A phenylalanine on a strand of the target, a bacterial (Fe-S)-binding protein, sits among nonpolar side chains and backbone groups available for hydrogen bonding. A helical minibinder of 77 residues lies against this surface.

Target sequence: MAISKRVVLHFPRPLVDQPIIYRLVKDYNLMFNILKASVTPKEEGLLVLELSGNKEDYDKSMRYLAGVGVDIQPLSRDMYRNEDKCTHCGACVTICPTGAFLVDPDTRRVRFLDDRCIACGLCIKACPLRAMEMRI

Starting binder: SSFEKEILSAIIFIIRNFFDEEVRKEFIKFLRKYKNPKNWREFLEEFEKELKKYLDPEAIENIVKYFERIFEEYELS

Here is the predicted structure of the unmutated complex.
């Protein structure tokens, strides 16, 4: 089964200069698309990739990354809001790094714009009612 | 500039993580040659030529697209 998933990869400082993605691509027959690459002030790496391939190869690659010490946070297009739990308090608006939440000025309701979402999961912890969920 | 330093840091991170040690050494030589490019389009064309020595066409296209986006955003800022 072919899949395509977005992941956030956090590289601790010792891993920033190792050929980890090289091995991931070569050994697991995955295609990649780079959505973001940066180095933090603490010299840690942040890499957001879209990885495409068969599910078995993807699953093996995730175990490889975890085994070498890369912190993996899946970006899922299946991020959704449980509308029954949302009170439109706005906590998610300020925490979202990509502006995926907007307050409608007429209704005062918070809109979730999933096309802006990188599925980082910050809003899950920030929501006092746990309205934000990630479907895997 | 701060923006140019950030771009260079991202380039170095990608080179270090996406290539083995032998290829990384060649890219360091390439980067020294283009240490302070006046023309980012020319840099990207030469970078693509260097990538063709080591990578399949699809991987090259994905890397080049990412850098094209970075340079376009840099020129607009």
């Amino acid at each position: 089964m072919a899949i395509s998933k977005r992941v956030v990869l956090h590289f601790p400082r010792p891993l920033v200069d190792q050929p980890i993605i090289y091995r991931l691509v070569k050994d697991y027959n995955l295609m990649f698309n780079i959505l973001k690459a940066s180095v933090t002030p603490k010299e840690e790496g942040l890499l957001v990739l879209e990885l495409s391939g068969n599910k078995e190869d993807y699953d093996k690659s995730m175990r490889y990354l975890a085994g070498v010490g890369v912190d993996i946070q899946p970006l899922s297009r299946d991020m959704y809001r449980n509308e029954d739990k949302c009170t439109h308090c706005g906590a998610c608006v300020t925490i979202c790094p990509t502006g995926a939440f907007l307050v409608d000025p007429d209704t005062r309701r918070v809109r979730f714009l999933d096309d802006r979402c990188i599925a980082c999961g910050l809003c899950i912890k920030a929501c006092p009612l746990r309205a934000m969920e990630m479907r895997i | 500039s701060s923006f140019e330093k950030e771009i260079l840091s991202a380039i170095i991170f990608i080179i270090r993580n996406f290539f083995d040690e032998e290829v990384r050494k060649e890219f360091i030589k390439f980067l020294r040659k283009y240490k302070n490019p006046k023309n980012w389009r020319e840099f990207l064309e030469e970078f693509e030529k260097e990538l063709k020595k080591y990578l399949d066409p699809e991987a090259i296209e994905n890397i080049v697209k990412y850098f094209e986006r970075i340079f376009e955003e840099y020129e607009l800022s």

All structures and binding effects here are computed, not measured. Each round mutates the reference, meaning the best binder so far, and is judged against it.

With phenylalanine in place of Ile14 and valine in place of Phe19, does the binder hold the target more tightly?

Result: Seemingly not; its predicted grip loosens. Ile14, on the binder's first helix, packs against target Ala37, while Phe19, in the following loop, grazes target Pro19 and Tyr22. The variant has no reliable pose, so crowding by the new ring is only a guess.

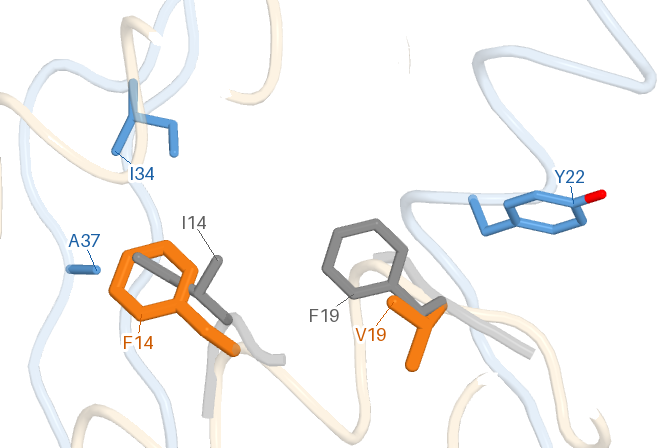
Phenylalanine in place of Ile14 and valine in place of Phe19 near target Tyr22, Ile34 and Ala37, with old side chains gray, new ones orange and target residues blue. These views use one predicted model apiece and draw its polar contacts as dashes; the discussion ignores those that don't recur across predictions.

Which binds more tightly, the reference or a variant with glutamine in place of Asn17 and glutamate in place of Asp20?

Result: The variant, by prediction, and it becomes the reference. Like asparagine, Gln17 packs on target Phe11 and Ile21 and hydrogen-bonds to the backbone of Leu15, Val16 and Gln18. Its longer side chain also reaches the backbone of target Ile20 and Ile21, though a backbone-to-backbone bond with Ile20 goes. Binder Glu20 keeps the contact with target Tyr22. The extra reach may help, but neither mutation is tested alone.

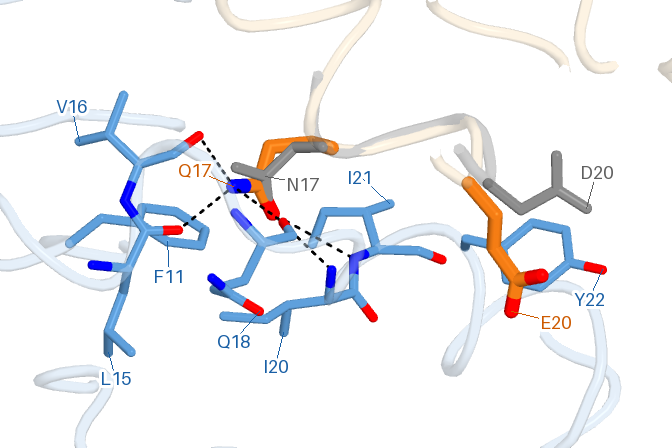
Glutamine in place of Asn17 and glutamate in place of Asp20, with target Phe11, Leu15, Val16, Gln18 and Ile20 to Tyr22.

Is the effect of tyrosine in place of Phe13 and valine in place of Ile63 positive, negative or null?

Result: Strongly negative for predicted affinity, with no trustworthy pose. Binder Phe13 nestles among target Phe11, Val16, Val39, Gly45, Leu46 and Leu47, a greasy pocket that may not accommodate a hydroxyl. Ile63, on the binder's fourth helix, only brushes target Phe32 and Ile34, but shortening it could also contribute.

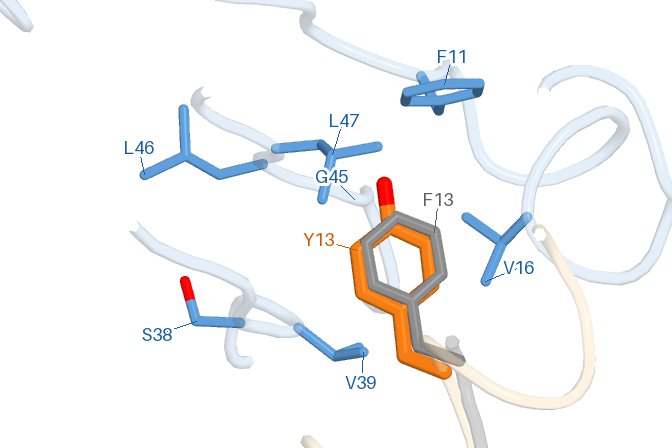
Tyrosine in place of Phe13, with target Phe11, Val16, Val39 and Leu47.

Are phenylalanine in place of Ala10 and glutamate in place of Ile63 expected to enhance or reduce affinity?

Result: Expected to reduce it sharply, and no dependable pose emerges. Binder Ala10 lies just within reach of target Ala37, where a ring may not fit. Glu63 would bring a charge beside nonpolar target Phe32 and Ile34. Either could be responsible.

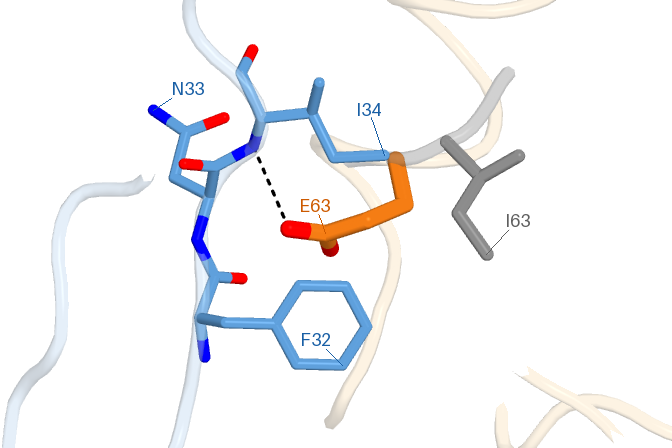
Glutamate in place of Ile63, with target Phe32, Asn33 and Ile34.

How does binding fare with glutamine in place of Tyr66?

Result: Predicted binding is impaired. Tyr66, on the binder's fourth helix, lies along the target strand from Ile34 to Ala37 and hydrogen-bonds to the Ala37 backbone. Glutamine reaches only Ile34, packing on it and bonding to its backbone. Binder Asn62 gains a bond to target Asn33, but this apparently cannot replace the ring's broad coverage.

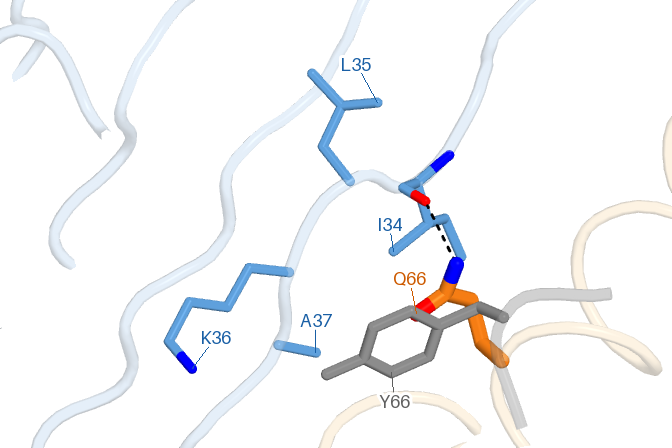
Glutamine in place of Tyr66, with target Ile34 to Ala37.

Any binding benefit from alanine in place of Ser9?

Result: No predicted benefit, no harm, and the reference stays. Either small residue on the binder's first helix packs against target Val39, so the serine hydroxyl seems dispensable.

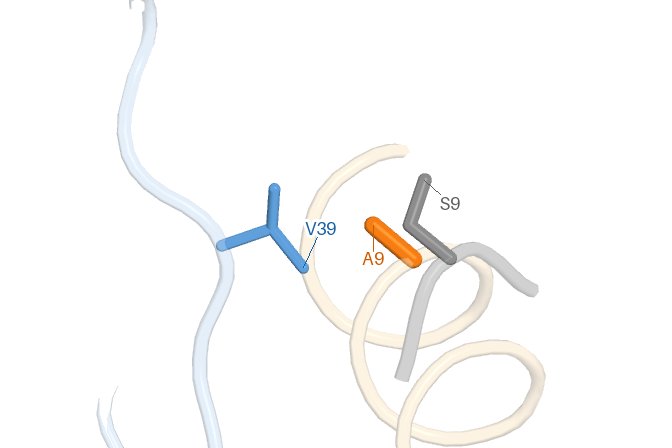
Alanine in place of Ser9, with target Val39.

Does a variant with asparagine in place of both Ile63 and Arg69 hold on more tightly?

Result: Seemingly not; its modelled grip weakens. Binder Asn63 packs on target Phe32 and Ile34 and bonds to the Ile34 backbone, but Asn69 loses arginine's hydrogen bond to the target Leu35 backbone. Binder Asn62 also trades its bond to the target Phe32 backbone for one to Asn33. The new polar contacts apparently fail to repay the losses.

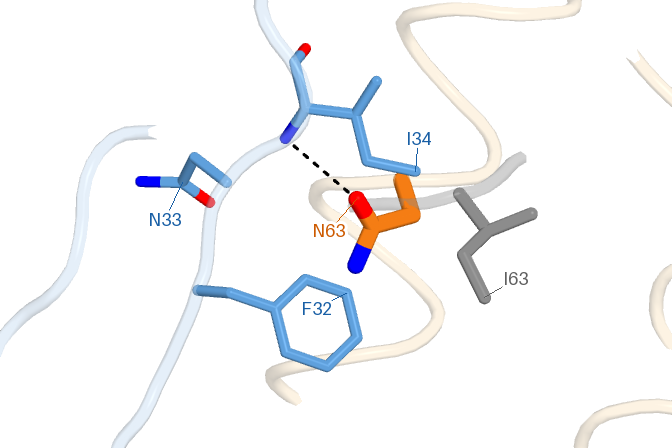
Asparagine in place of Ile63, with target Phe32, Asn33 and Ile34.

Between the reference and a variant with leucine in place of Phe19, which binds more tightly?

Result: The variant is predicted to, and it is carried forward. The binder's loop phenylalanine skims target Pro19 and Tyr22, whereas leucine skims only Pro19. Neighbouring Glu20 gains a hydrogen bond to target Tyr22, so the benefit may be indirect, with the smaller side chain letting the loop settle.

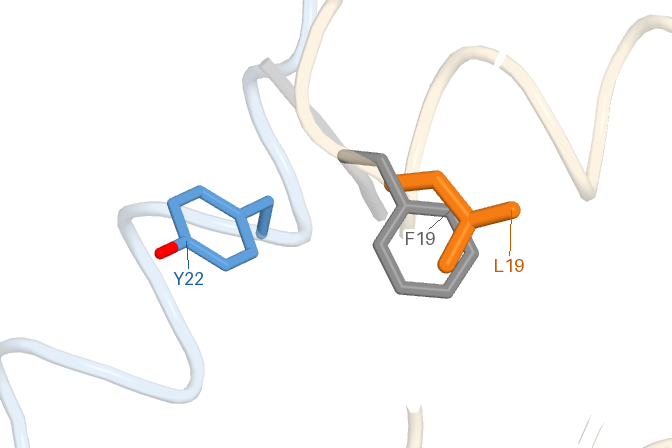
Leucine in place of Phe19, with target Tyr22.

Do arginine in place of Glu48 and isoleucine in place of Ala59 have a positive, negative or null effect?

Result: Strongly positive for predicted affinity; both enter the reference. Ala59, on the binder's fourth helix, touches only target Phe32, while isoleucine spans Tyr22, Val25 and Phe32. Binder Phe18 and Leu55 now pack on target Tyr22 too, and binder Arg24 on target Asp17. Lost are Glu20's bond to Tyr22, Phe18's contact with Ile34 and Gln17's backbone-to-backbone bond with Ile21.

Position 48, on the binder's third helix, has no lasting target contact either way. Filling the nonpolar patch is the likelier explanation, though the two mutations are not separated.

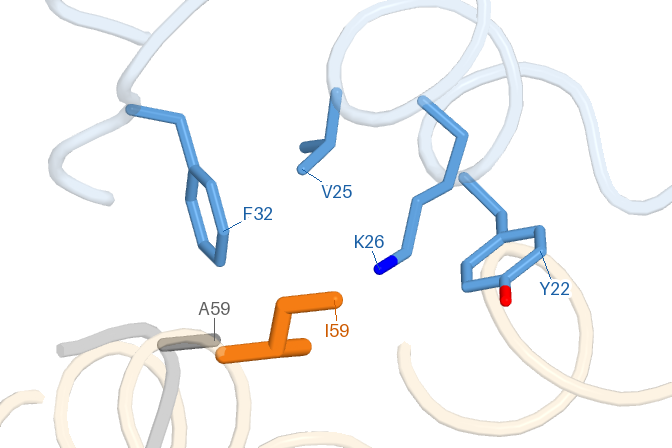
Isoleucine in place of Ala59, with target Tyr22, Val25, Lys26 and Phe32.

Should histidine in place of Phe18 and phenylalanine in place of Tyr66 enhance or reduce affinity?

Result: A large reduction is expected. Binder Phe18 packs on target Ile21, Tyr22 and Phe32. The smaller, more polar histidine lets go of Tyr22, as does binder Ile59. Phe66 keeps its strand packing but has no hydroxyl to bond with the target Ala37 backbone. Both losses plausibly matter.

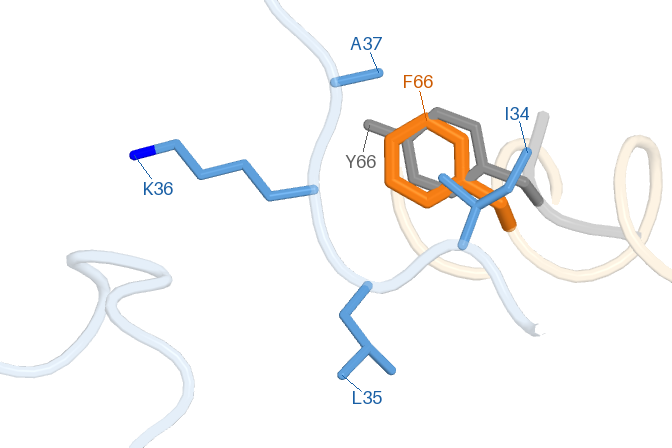
Phenylalanine in place of Tyr66, with target Ile34 to Ala37.

What happens to binding with asparagine in place of Leu55 and valine in place of Arg69?

Result: It is severely impaired in the prediction. Binder loop residue 55 leaves target Tyr22, and Phe18 and Ile59 lose that ring as well. Valine cannot make arginine's hydrogen bond to the target Leu35 backbone. Two separate footholds go together, so their shares are unknown.

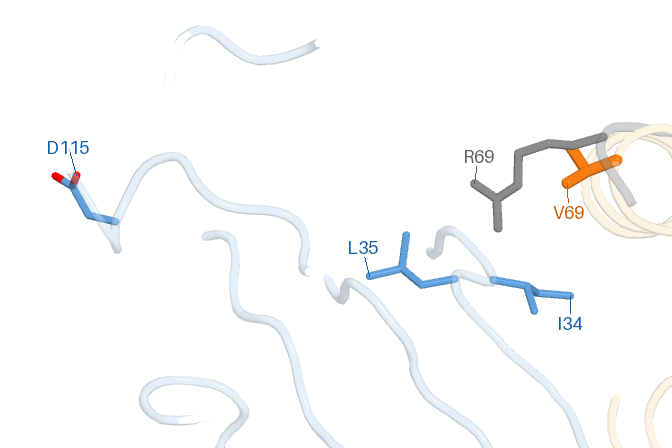
Valine in place of Arg69, with target Ile34, Leu35 and Asp115.

Any benefit from histidine in place of Phe18 with arginine in place of Lys29?

Result: None; the pair is a predicted liability. Position 29, on the binder's second helix, makes no stable target contact with either residue. His18 keeps target Ile21 and Phe32, but it and Ile59 again lose Tyr22, which points toward the histidine.

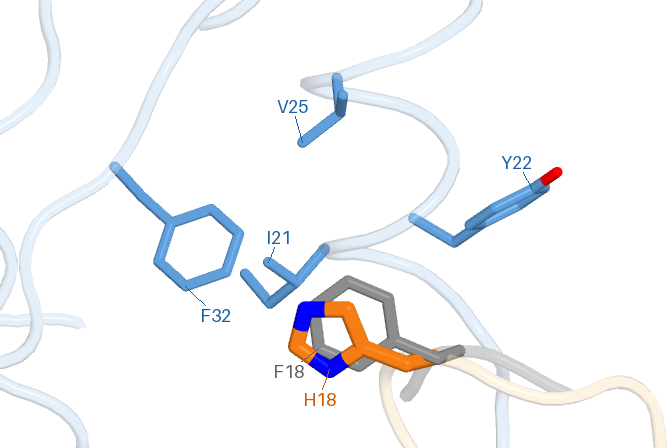
Histidine in place of Phe18, with target Ile21, Tyr22, Val25 and Phe32.

With tyrosine in place of Ile14 and phenylalanine in place of Ile63, is the hold tighter?

Result: Seemingly not; the predicted grip is far looser, and the pose is uncertain. In the reference, Ile14 packs on target Ile34 and Ala37, and Ile63 on target Phe32. Aromatic rings may be too bulky for these close quarters.

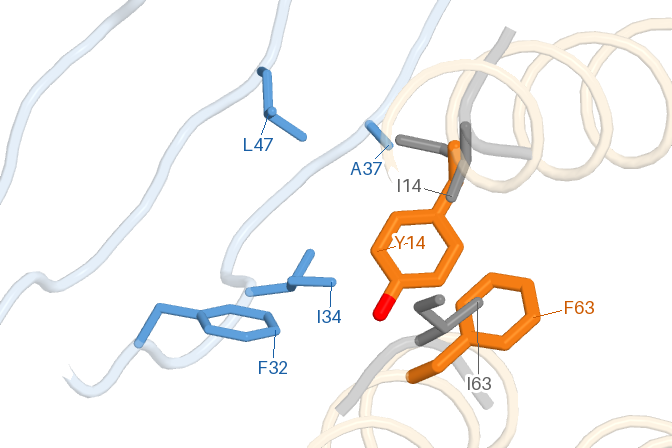
Tyrosine in place of Ile14 and phenylalanine in place of Ile63, with target Phe32, Ile34, Ala37 and Leu47.

Which binds more tightly, a variant with tryptophan in place of Tyr66 or the reference?

Result: The reference does, as modelled. Tryptophan touches target Ile34 and Ala37 but loses Leu35, Lys36 and the Ala37 hydrogen bond. Binder Arg69 also loses its bond to the target Leu35 backbone. The larger ring seems a poorer match for the strand.

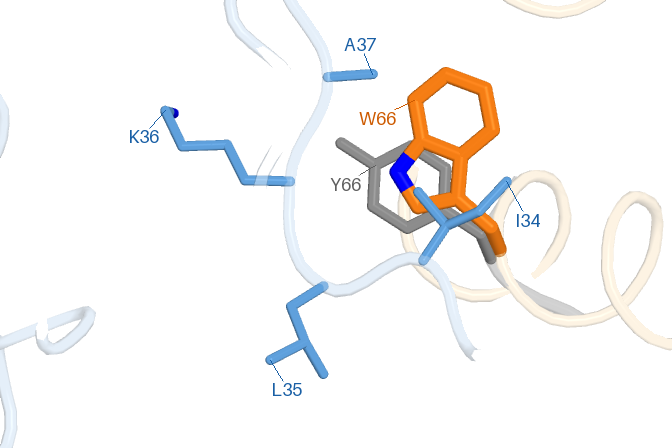
Tryptophan in place of Tyr66, with target Ile34 to Ala37.

Is the effect of histidine in place of Phe18 and serine in place of Glu20 positive, negative or null?

Result: Strongly negative for computed affinity. Binder His18 once more misses target Tyr22, and Ser20 gives up a glancing contact with target Pro19. Every His18 variant so far fares worse, though always with a second mutation. The contacts do not explain the size of this drop.

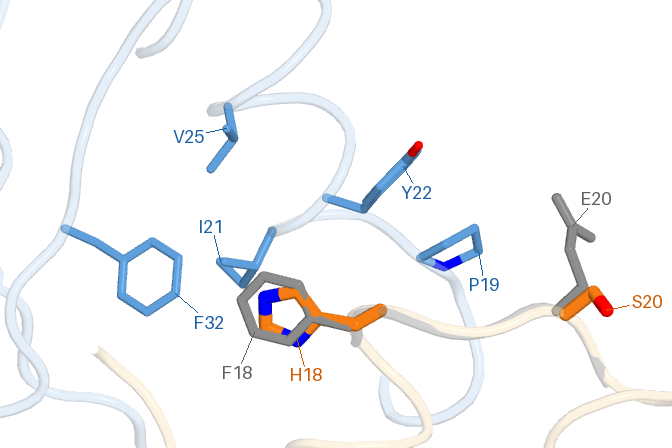
Histidine in place of Phe18 and serine in place of Glu20, with target Pro19, Ile21, Tyr22, Val25 and Phe32.

On its own, is phenylalanine in place of Tyr66 expected to enhance or reduce affinity?

Result: Expected to reduce it. The ring still covers target Ile34 to Ala37, and binder Arg69 gains a bond to the target Ile34 backbone, but the Ala37 hydrogen bond disappears. This isolates the hydroxyl and suggests that its bond matters.

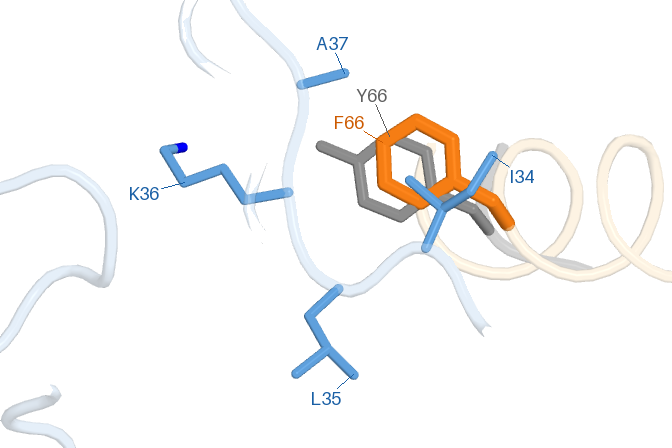
Phenylalanine in place of Tyr66, beside target Ile34, Leu35, Lys36 and Ala37.

How does binding respond to phenylalanine in place of Asn62 and alanine in place of Lys65?

Result: Predicted binding is greatly impaired. Binder Phe62 packs on target Met31 and Phe32 but forfeits asparagine's bond to the Phe32 backbone, and Ala65 drops a faint contact with target Asn33. Binder Ile14, Phe18 and Arg24 each lose a packing contact too, suggesting a wider shift in fit.

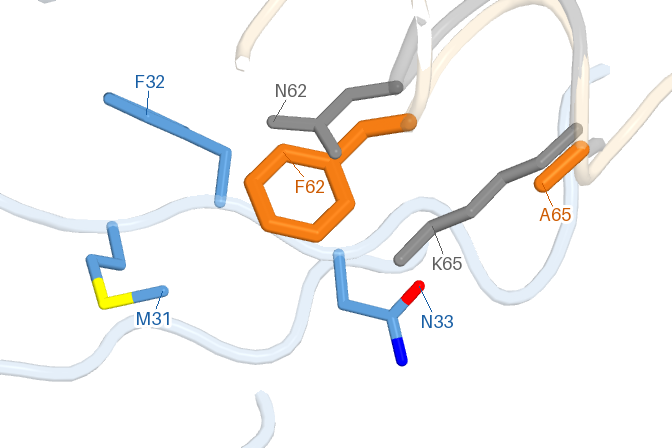
Phenylalanine in place of Asn62 and alanine in place of Lys65, with target Met31, Phe32 and Asn33.

The best design overall comes from round nine and carries Gln17, Leu19, Glu20, Arg48 and Ile59. It is predicted to bind far better than the start, with a confidently modelled interface.

Final binder: SSFEKEILSAIIFIIRQFLEEEVRKEFIKFLRKYKNPKNWREFLEEFRKELKKYLDPEIIENIVKYFERIFEEYELS

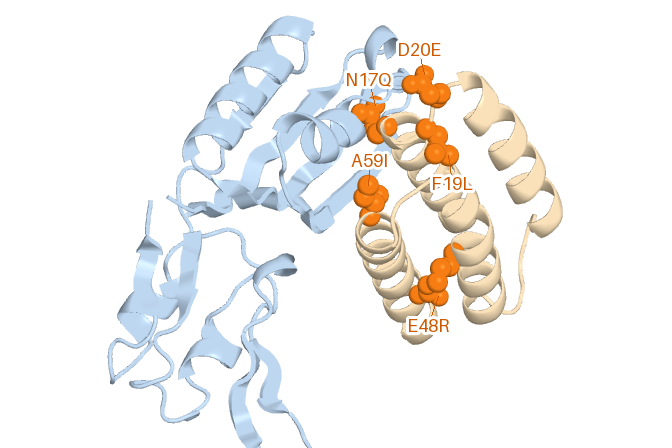
The final complex, with the target pale blue, the binder pale orange and side chains that differ from the start as orange spheres.

The predictions favor nonpolar packing bordered by hydrogen bonds to the target's backbone. Binder Phe13 fills the pocket by target Phe11, Val16, Val39 and Leu47. Binder Phe18, Leu55 and Ile59 gather around target Tyr22, while isoleucines at 14 and 63 sit against the strand. Leucine suits binder position 19, and serine or alanine serves at 9.

For hydrogen bonding, the predictions favor binder Gln17 at the target backbone from Leu15 to Tyr22, and binder Asn62, Arg69 and Tyr66 at the backbone of target Phe32, Leu35 and Ala37. Position 66 gives the clearest lesson, preferring tyrosine's ring and hydroxyl together. Paired mutations argue, less decisively, against added bulk at binder positions 10, 14 and 63, added polarity at 13, 18, 55 and 63, and giving up the backbone bonds at 62 and 69.